# Design review: a minibinder against a Spirurina gamma-glutamylcyclotransferase family protein

The starting design is a helical minibinder of 63 residues that rests mainly through its second and fifth helices on the target, a gamma-glutamylcyclotransferase family protein from Spirurina.

Target sequence: MPNGTKGKIARMALVFVYGTLKRGEPNASVMTDLVTGMQRFAGTGRTVNAYPLIIASKYNIPFCLNKCGIGNRIRGELYEVDDQKLEILDKFEGHPTFYRRQSEEVEMDDGTVVTAWIYLLPKWTPNLLQNSTDYLESYNSNGPHNRPYVERENCQCLDDL

Starting binder sequence: MKSLDEFIDSMDKESAIQFAAHALYTFAGYPLSKLEKLSKDEIKKRLKKVKDVAEELMEIWQQ

The predicted pose of the binder on its target:
Amino acid sequence: MPNGTKGKIARMALVFVYGTLKRGEPNASVMTDLVTGMQRFAGTGRTVNAYPLIIASKYNIPFCLNKCGIGNRIRGELYEVDDQKLEILDKFEGHPTFYRRQSEEVEMDDGTVVTAWIYLLPKWTPNLLQNSTDYLESYNSNGPHNRPYVERENCQCLDDL
Amino acid sequence: MKSLDEFIDSMDKESAIQFAAHALYTFAGYPLSKLEKLSKDEIKKRLKKVKDVAEELMEIWQQ
């Protein structure tokens, strides 16, 4: 029996991402940044339950609305993340005040079903839907909807008040 | 519809930081370590610098 490491077993959780955190999407670096914790891409799949996935607002933000049974099974990506990365994702999503994560079943492409965290919008006004896309199955910023994600990259110093 | 000031005033500080994270951290790049130390008054002042995005996020969330 090797005695070289007394392992701390890092707690890893599964997170399902469907929007701008996906590989090749505008905020993917939040997921992949090694300074903010550990992550490993674990595959692709679809939610078992249907949810409304839309692009809405003048900033073309993808929202997955917490209304189970409406819309489509959502295609997305699974990541294993440590506690540090999960904390960063929670802060990025404004959890639990803005988005709220919950456990959902995800059917992976090979047919296996896993449980993962998913960030859903828990409340919204009807105006959100007035200028949204139809319900999507999958999100890409440069997808056929012609509503690319709008970023603010060159922010002025916010401390100078 | 509530003003941005009224909206922030209606929530506790932890909730205000979590709401503000989208406008300040995600859209404007304000460091999380600084954001978490702000008072609600300081949050409101910074949200006014990104008022368009802050008001749109508030309108999405507002009941």

On binder helix 2, Gln18 lies against the target's Gly94, His95 and Thr97, while Tyr25 and Thr26 cover target Phe92. Glu36, on helix 3, forms a salt bridge with target Lys91. Helix 5 runs from target Tyr59 past Phe98 to Thr125 and Leu128.

All structures and effects on binding described here are computed, and none has been tested by experiment. Each mutant is compared with its parent sequence, the best design up to that point.

## Tyr30 to Gln and Gln63 to Glu

Changing Tyr30 to Gln and Gln63 to Glu is predicted to be severely damaging. In the parent, loop residue Tyr30 rests on target Leu158 and hydrogen-bonds to Asp159, while terminal Gln63 only grazes target Thr125. The mutant cannot be placed reliably on the target, and neither substitution can be blamed alone.

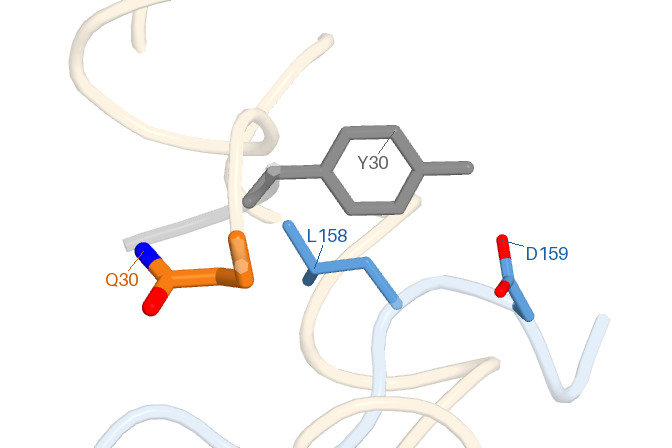
Tyr30 to Gln, overlaid on the parent's pose, with the old side chain gray, the new one orange and target Leu158 and Asp159 blue. In every panel, a dashed line is a polar contact in that particular model; only those that persist from model to model count as bonds in the text.

## Leu57 to Val and Glu59 to Val

The mutant with Leu57 to Val and Glu59 to Val is a poorer predicted binder. Leu57 normally meets target Phe98, and the Glu59 backbone hydrogen-bonds to target Thr125. The new binding mode is uncertain, but two β-branched residues may unsettle helix 5.

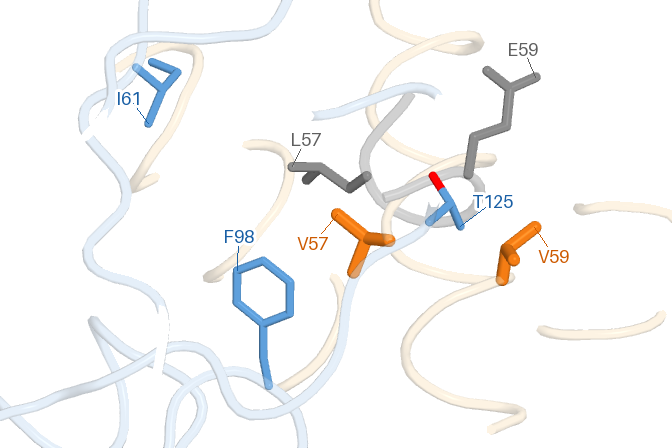
Leu57 to Val and Glu59 to Val, with target Ile61, Phe98 and Thr125.

## Leu57 to Met

Leu57 to Met is predicted to be tolerated, without a gain, so the parent sequence stays. Methionine lies against target Phe98 as leucine does, suggesting that either hydrophobic side chain can cover the ring.

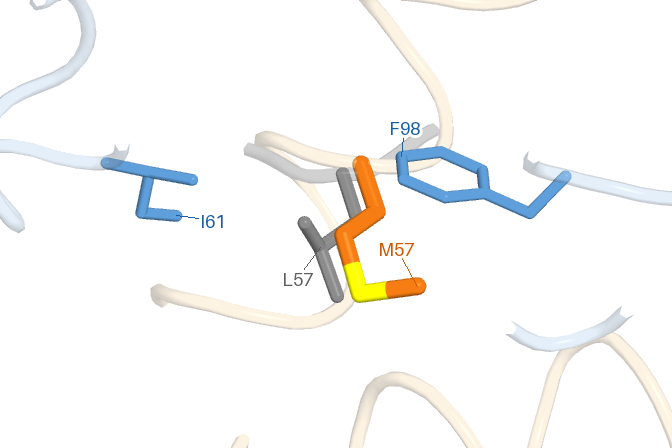
Leu57 to Met, with target Ile61 and Phe98.

## Thr26 to Val

Thr26 to Val is expected to enhance affinity and is carried forward. This helix 2 position gives up a hydrogen bond to the backbone of target Phe92 but stays against that residue, and its own backbone now bonds to target Arg152. Valine replaces a hydroxyl with a methyl group, which plausibly suits the aromatic surroundings.

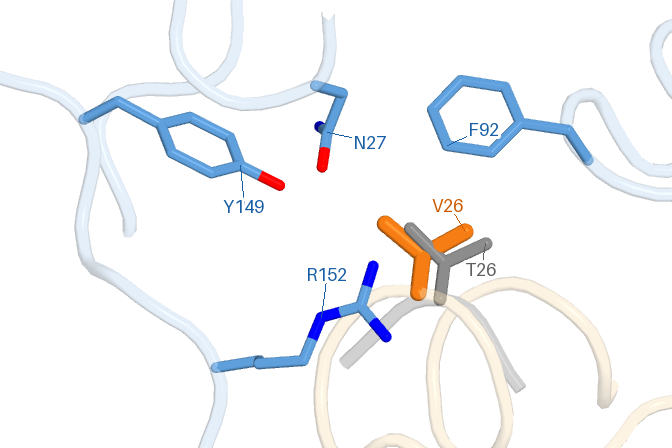
Thr26 to Val, with target Phe92, Tyr149 and Arg152.

## Gln62 to Leu

Gln62 to Leu gives a better predicted binder, which becomes the parent sequence. Glutamine in this tail position only brushes target Thr125, whereas leucine settles against Lys123 and Trp124. Hydrophobic contact with the lysine's carbon chain and the indole may outweigh losses elsewhere, including the salt bridge from binder Lys34 to target Asp159.

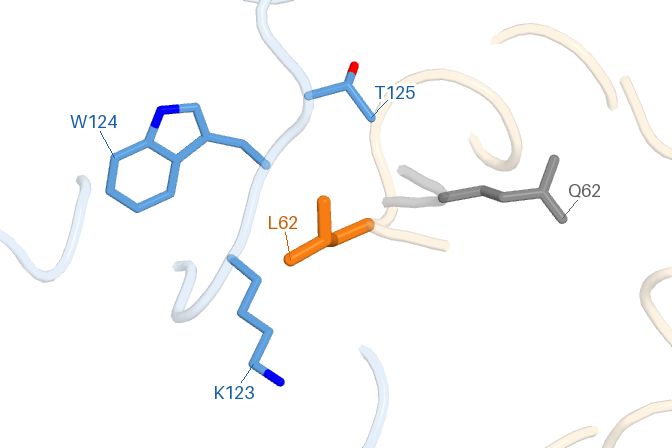
Gln62 to Leu, with target Lys123, Trp124 and Thr125.

## Ala28 to Gly

Ala28 to Gly is expected to reduce affinity sharply. Ala28 shares a main-chain hydrogen bond with target Cys155, and the mutant has no dependable modeled placement. Glycine could make the same bond, so the cost may come from added flexibility in helix 2.

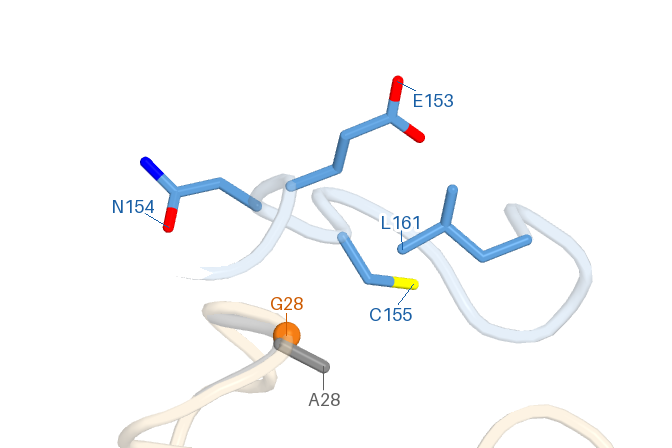
Ala28 to Gly, overlaid on the parent's pose, with target Glu153, Asn154, Cys155 and Leu161.

## Gln18 to Glu

Gln18 to Glu is far inferior by the score. Glutamine hydrogen-bonds to the target backbone at His95 and Thr97, and to the Thr97 side chain. How the mutant sits is unclear, but a carboxylate cannot donate hydrogen bonds as an amide does, and it is costly to bury.

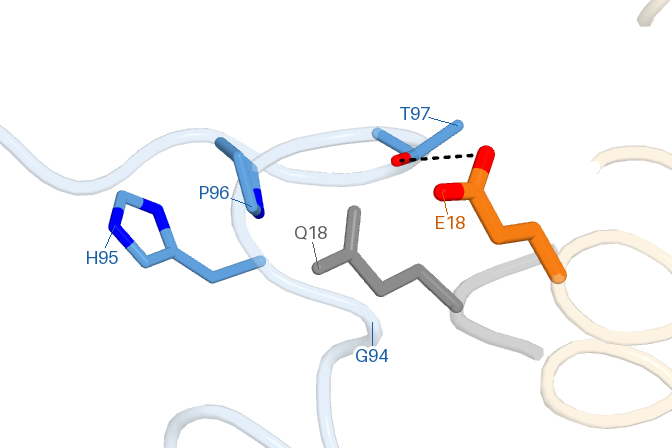
Gln18 to Glu, with target Gly94, His95, Pro96 and Thr97.

## Val53 to Pro and Trp61 to Leu

Together, Val53 to Pro and Trp61 to Leu are predicted to be advantageous, and both helix 5 substitutions join the parent sequence. Proline stays against target Tyr59 without valine's backbone hydrogen bond. Leucine keeps tryptophan's contact with target Phe98 but releases Thr97.

Elsewhere, binder Tyr25, Leu32 and Glu56 gain contact with target Val30, Phe92 and Lys58 respectively, while binder His22 loses its packing. The benefit may lie in this overall adjustment of fit, and it cannot be assigned to either substitution.

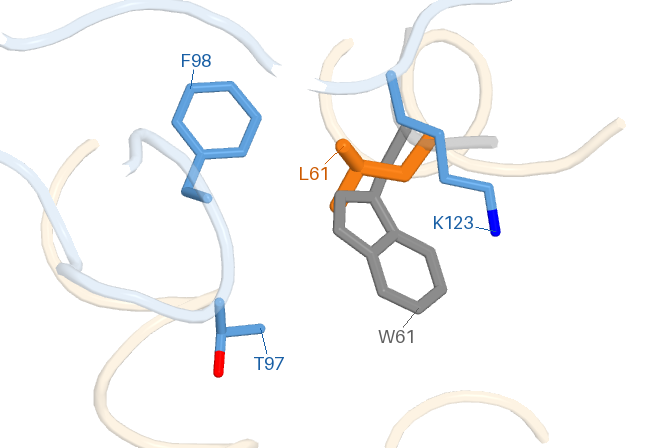
Trp61 to Leu, with target Thr97, Phe98 and Lys123.

## Gln18 to Glu and Arg46 to Lys

Pairing Gln18 to Glu with Arg46 to Lys yields a much poorer predicted binder. Glutamate remains on the target loop but loses the bond to the His95 backbone. On helix 4, Arg46 has no consistent partner and lysine scarcely reaches target Leu161. Position 18 is the likelier cause, given its effect alone.

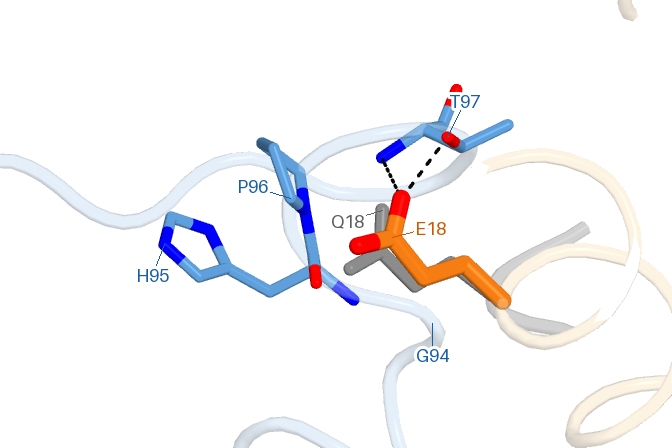
Gln18 to Glu, with the target loop from Gly94 to Thr97.

## Glu36 to Trp

Glu36 to Trp is expected to reduce affinity. Tryptophan spreads over target Ile88 and Lys91 but forfeits the salt bridge to the lysine, and binder Gln18 loses its bond to the target's Thr97 backbone. The extra nonpolar contact apparently does not repay these polar losses.

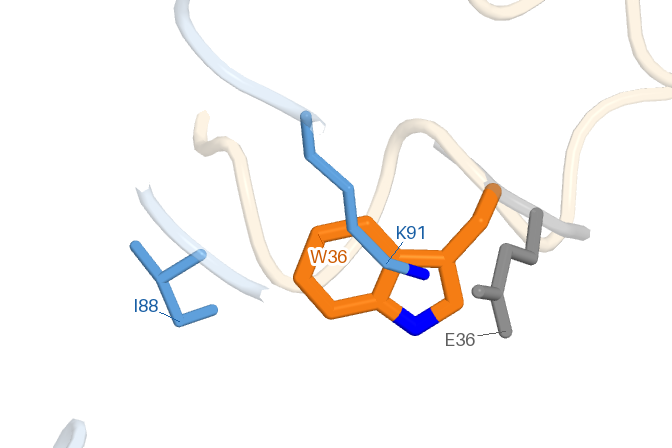
Glu36 to Trp, with target Ile88 and Lys91.

## Tyr30 to Phe and Gln63 to Asn

Tyr30 to Phe with Gln63 to Asn leaves predicted affinity about the same, and neither is kept. In this background neither ring at position 30 holds a lasting target contact, and both amides at position 63 merely skim target Thr125. These conservative changes seem to have little to disturb.

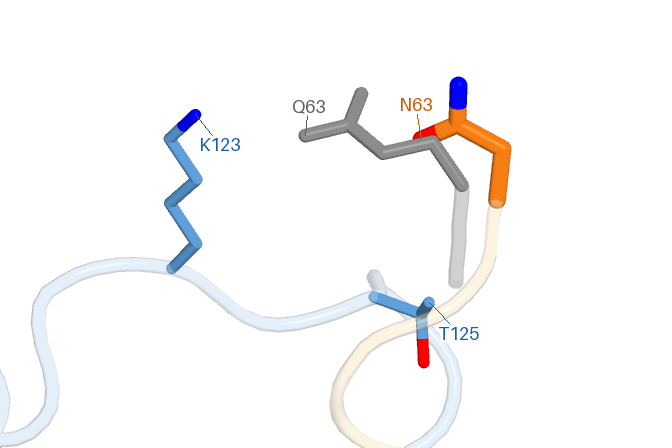
Gln63 to Asn, with target Lys123 and Thr125.

## Leu35 to Ile and Glu36 to Lys

The combination of Leu35 to Ile and Glu36 to Lys is inferior by the score. Position 35 loses only a glancing contact with target Lys91, while position 36 trades its salt bridge for a positive charge beside that lysine. Repulsion is a likely contributor, though it is not isolated here, and binder Gln18 also loses its bonds to the target backbone.

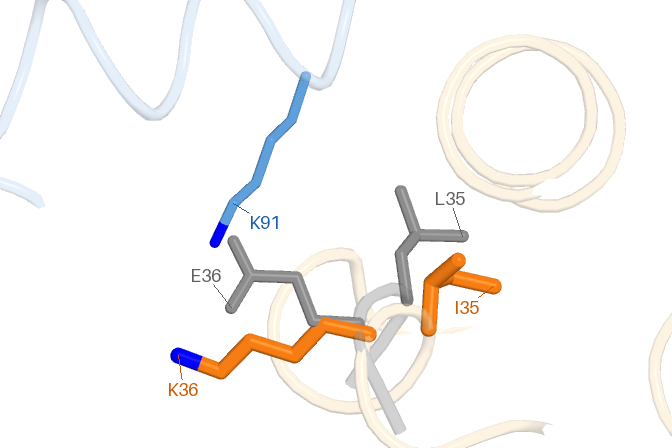
Leu35 to Ile and Glu36 to Lys, with target Lys91.

## Ala21 to Trp and Phe27 to Leu

Ala21 to Trp with Phe27 to Leu is predicted to be highly damaging. In the parent's helix 2, Ala21 lies just within reach of target Lys91, and Phe27 leans on target Tyr59. Crowding by tryptophan or loss of the aromatic pairing could be responsible, but the mutant's placement is too uncertain to tell.

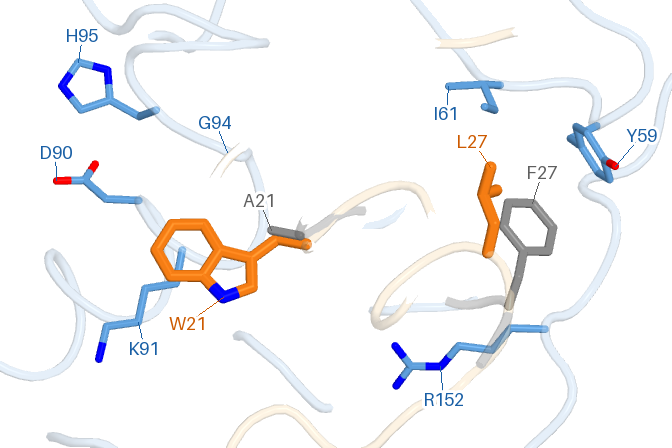
Ala21 to Trp and Phe27 to Leu, with target residues including Tyr59, Ile61 and Lys91.

## His22 to Ile

His22 to Ile is predicted to be tolerated but is not adopted. Histidine makes only marginal contact from helix 2, whereas isoleucine fits against target Glu93, Gly94 and Phe98. Losses elsewhere may offset this, as binder Tyr25, Leu32 and Ile60 part from target Val30, Phe92 and Trp124 respectively.

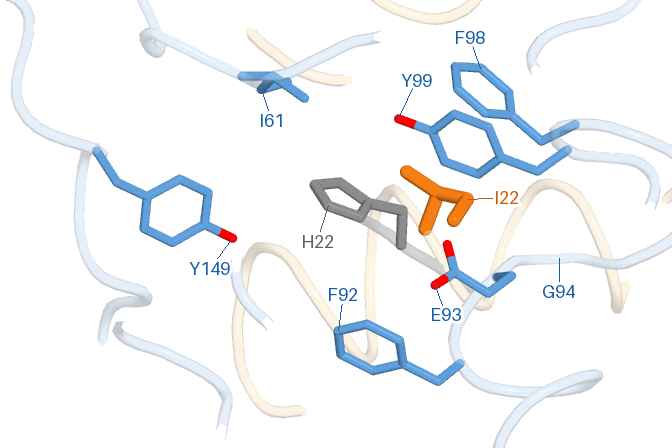
His22 to Ile, with target residues including Glu93, Gly94 and Phe98.

## Gln18 to Glu in the Pro53 and Leu61 background

Made alone in the current parent sequence, Gln18 to Glu is expected to reduce affinity greatly. Glutamate keeps its place on the target loop and its bond to the Thr97 side chain, but loses the backbone bonds at His95 and Thr97. This supports the inference that the loop needs a hydrogen-bond donor.

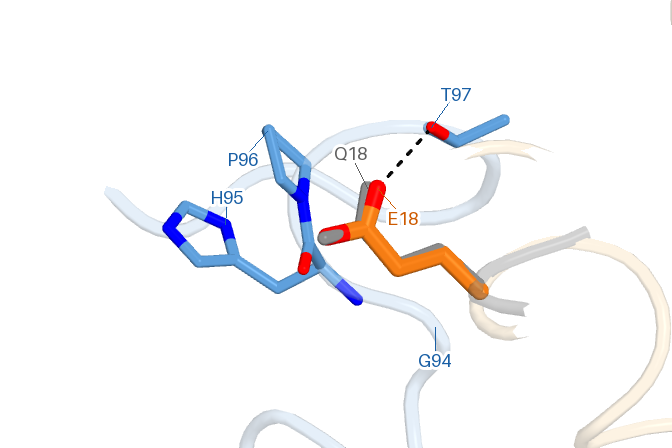
Gln18 to Glu, beside target Gly94, His95, Pro96 and Thr97.

## Ile60 to Tyr and Leu61 to Trp

Ile60 to Tyr with Leu61 to Trp makes a far poorer predicted binder. Ile60 nestles among target Phe63, Trp124 and Leu128, with a main-chain bond to Thr125. Tyrosine lies on Thr125 and Pro126 instead, and position 61 leaves target Phe98. The binder shifts, and its Gln18 loses hold of target Gly94 and His95. Since earlier parents accommodate Trp61, the bulky tyrosine is the stronger suspect.

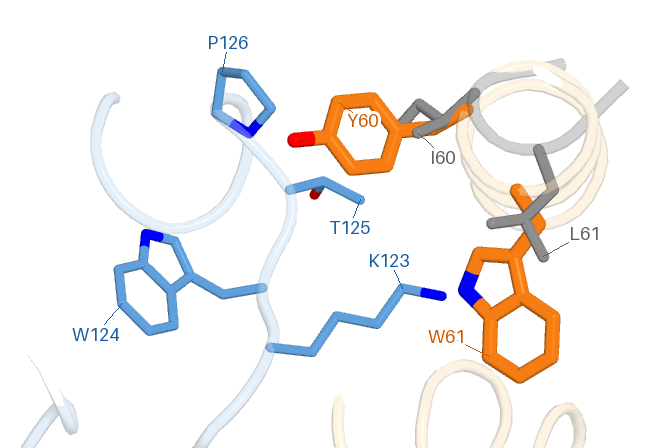
Ile60 to Tyr and Leu61 to Trp, with the parent overlaid on the new pose beside target Lys123 to Pro126.

## Ser15 to Glu

Ser15 to Glu is predicted to be very damaging. Either residue at this helix 2 position makes only faint contact with target Thr97. Binder Ile60 loses target Trp124, but that also happens in the tolerated His22 mutant, so the contacts do not explain the result.

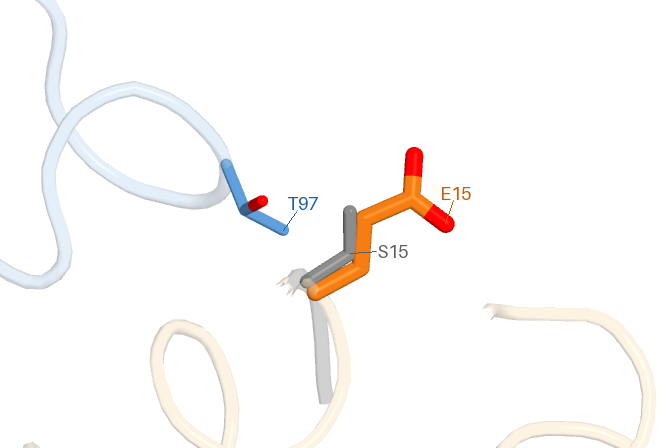
Ser15 to Glu, with target Thr97.

## The final design: Thr26 to Val, Val53 to Pro, Trp61 to Leu and Gln62 to Leu

The best design carries these four substitutions. It is a far better predicted binder than the starting design, and its interface is modeled with confidence.

Final binder sequence: MKSLDEFIDSMDKESAIQFAAHALYVFAGYPLSKLEKLSKDEIKKRLKKVKDPAEELMEILLQ

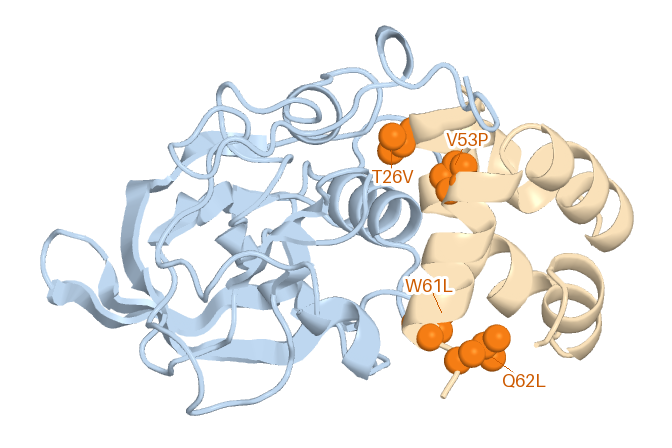
The final complex, with the target pale blue, the binder pale orange and the side chains that differ from the start as orange spheres.

## What this target wants from a binder

The predictions favor two polar anchors on the binder: a neutral amide at Gln18 for the target's Gly94 to Thr97 loop, and a negative charge at Glu36 opposite target Lys91. Binder Asp52 adds a salt bridge to target Lys58, though it is not varied here.

Around these, the predictions favor hydrophobic side chains. Binder Tyr25, Val26 and Leu32 cover target Val30, Tyr149 and Phe92, while Phe27 and Pro53 meet target Tyr59. Medium-sized aliphatic residues suit the end of helix 5, with Leu57 (or methionine) and Leu61 on target Phe98, and Ile60 among target Phe63, Trp124 and Leu128. Leucine is also favored at binder position 62, although its contacts are not prominent in the final model.

The predictions disfavor glutamate at binder positions 15 and 18, glycine at 28, and loss of the acid at 36. Tyrosine at 60, tryptophan at 21, glutamine at 30 and valine at 57 or 59 also call for caution, though each is seen only alongside another substitution.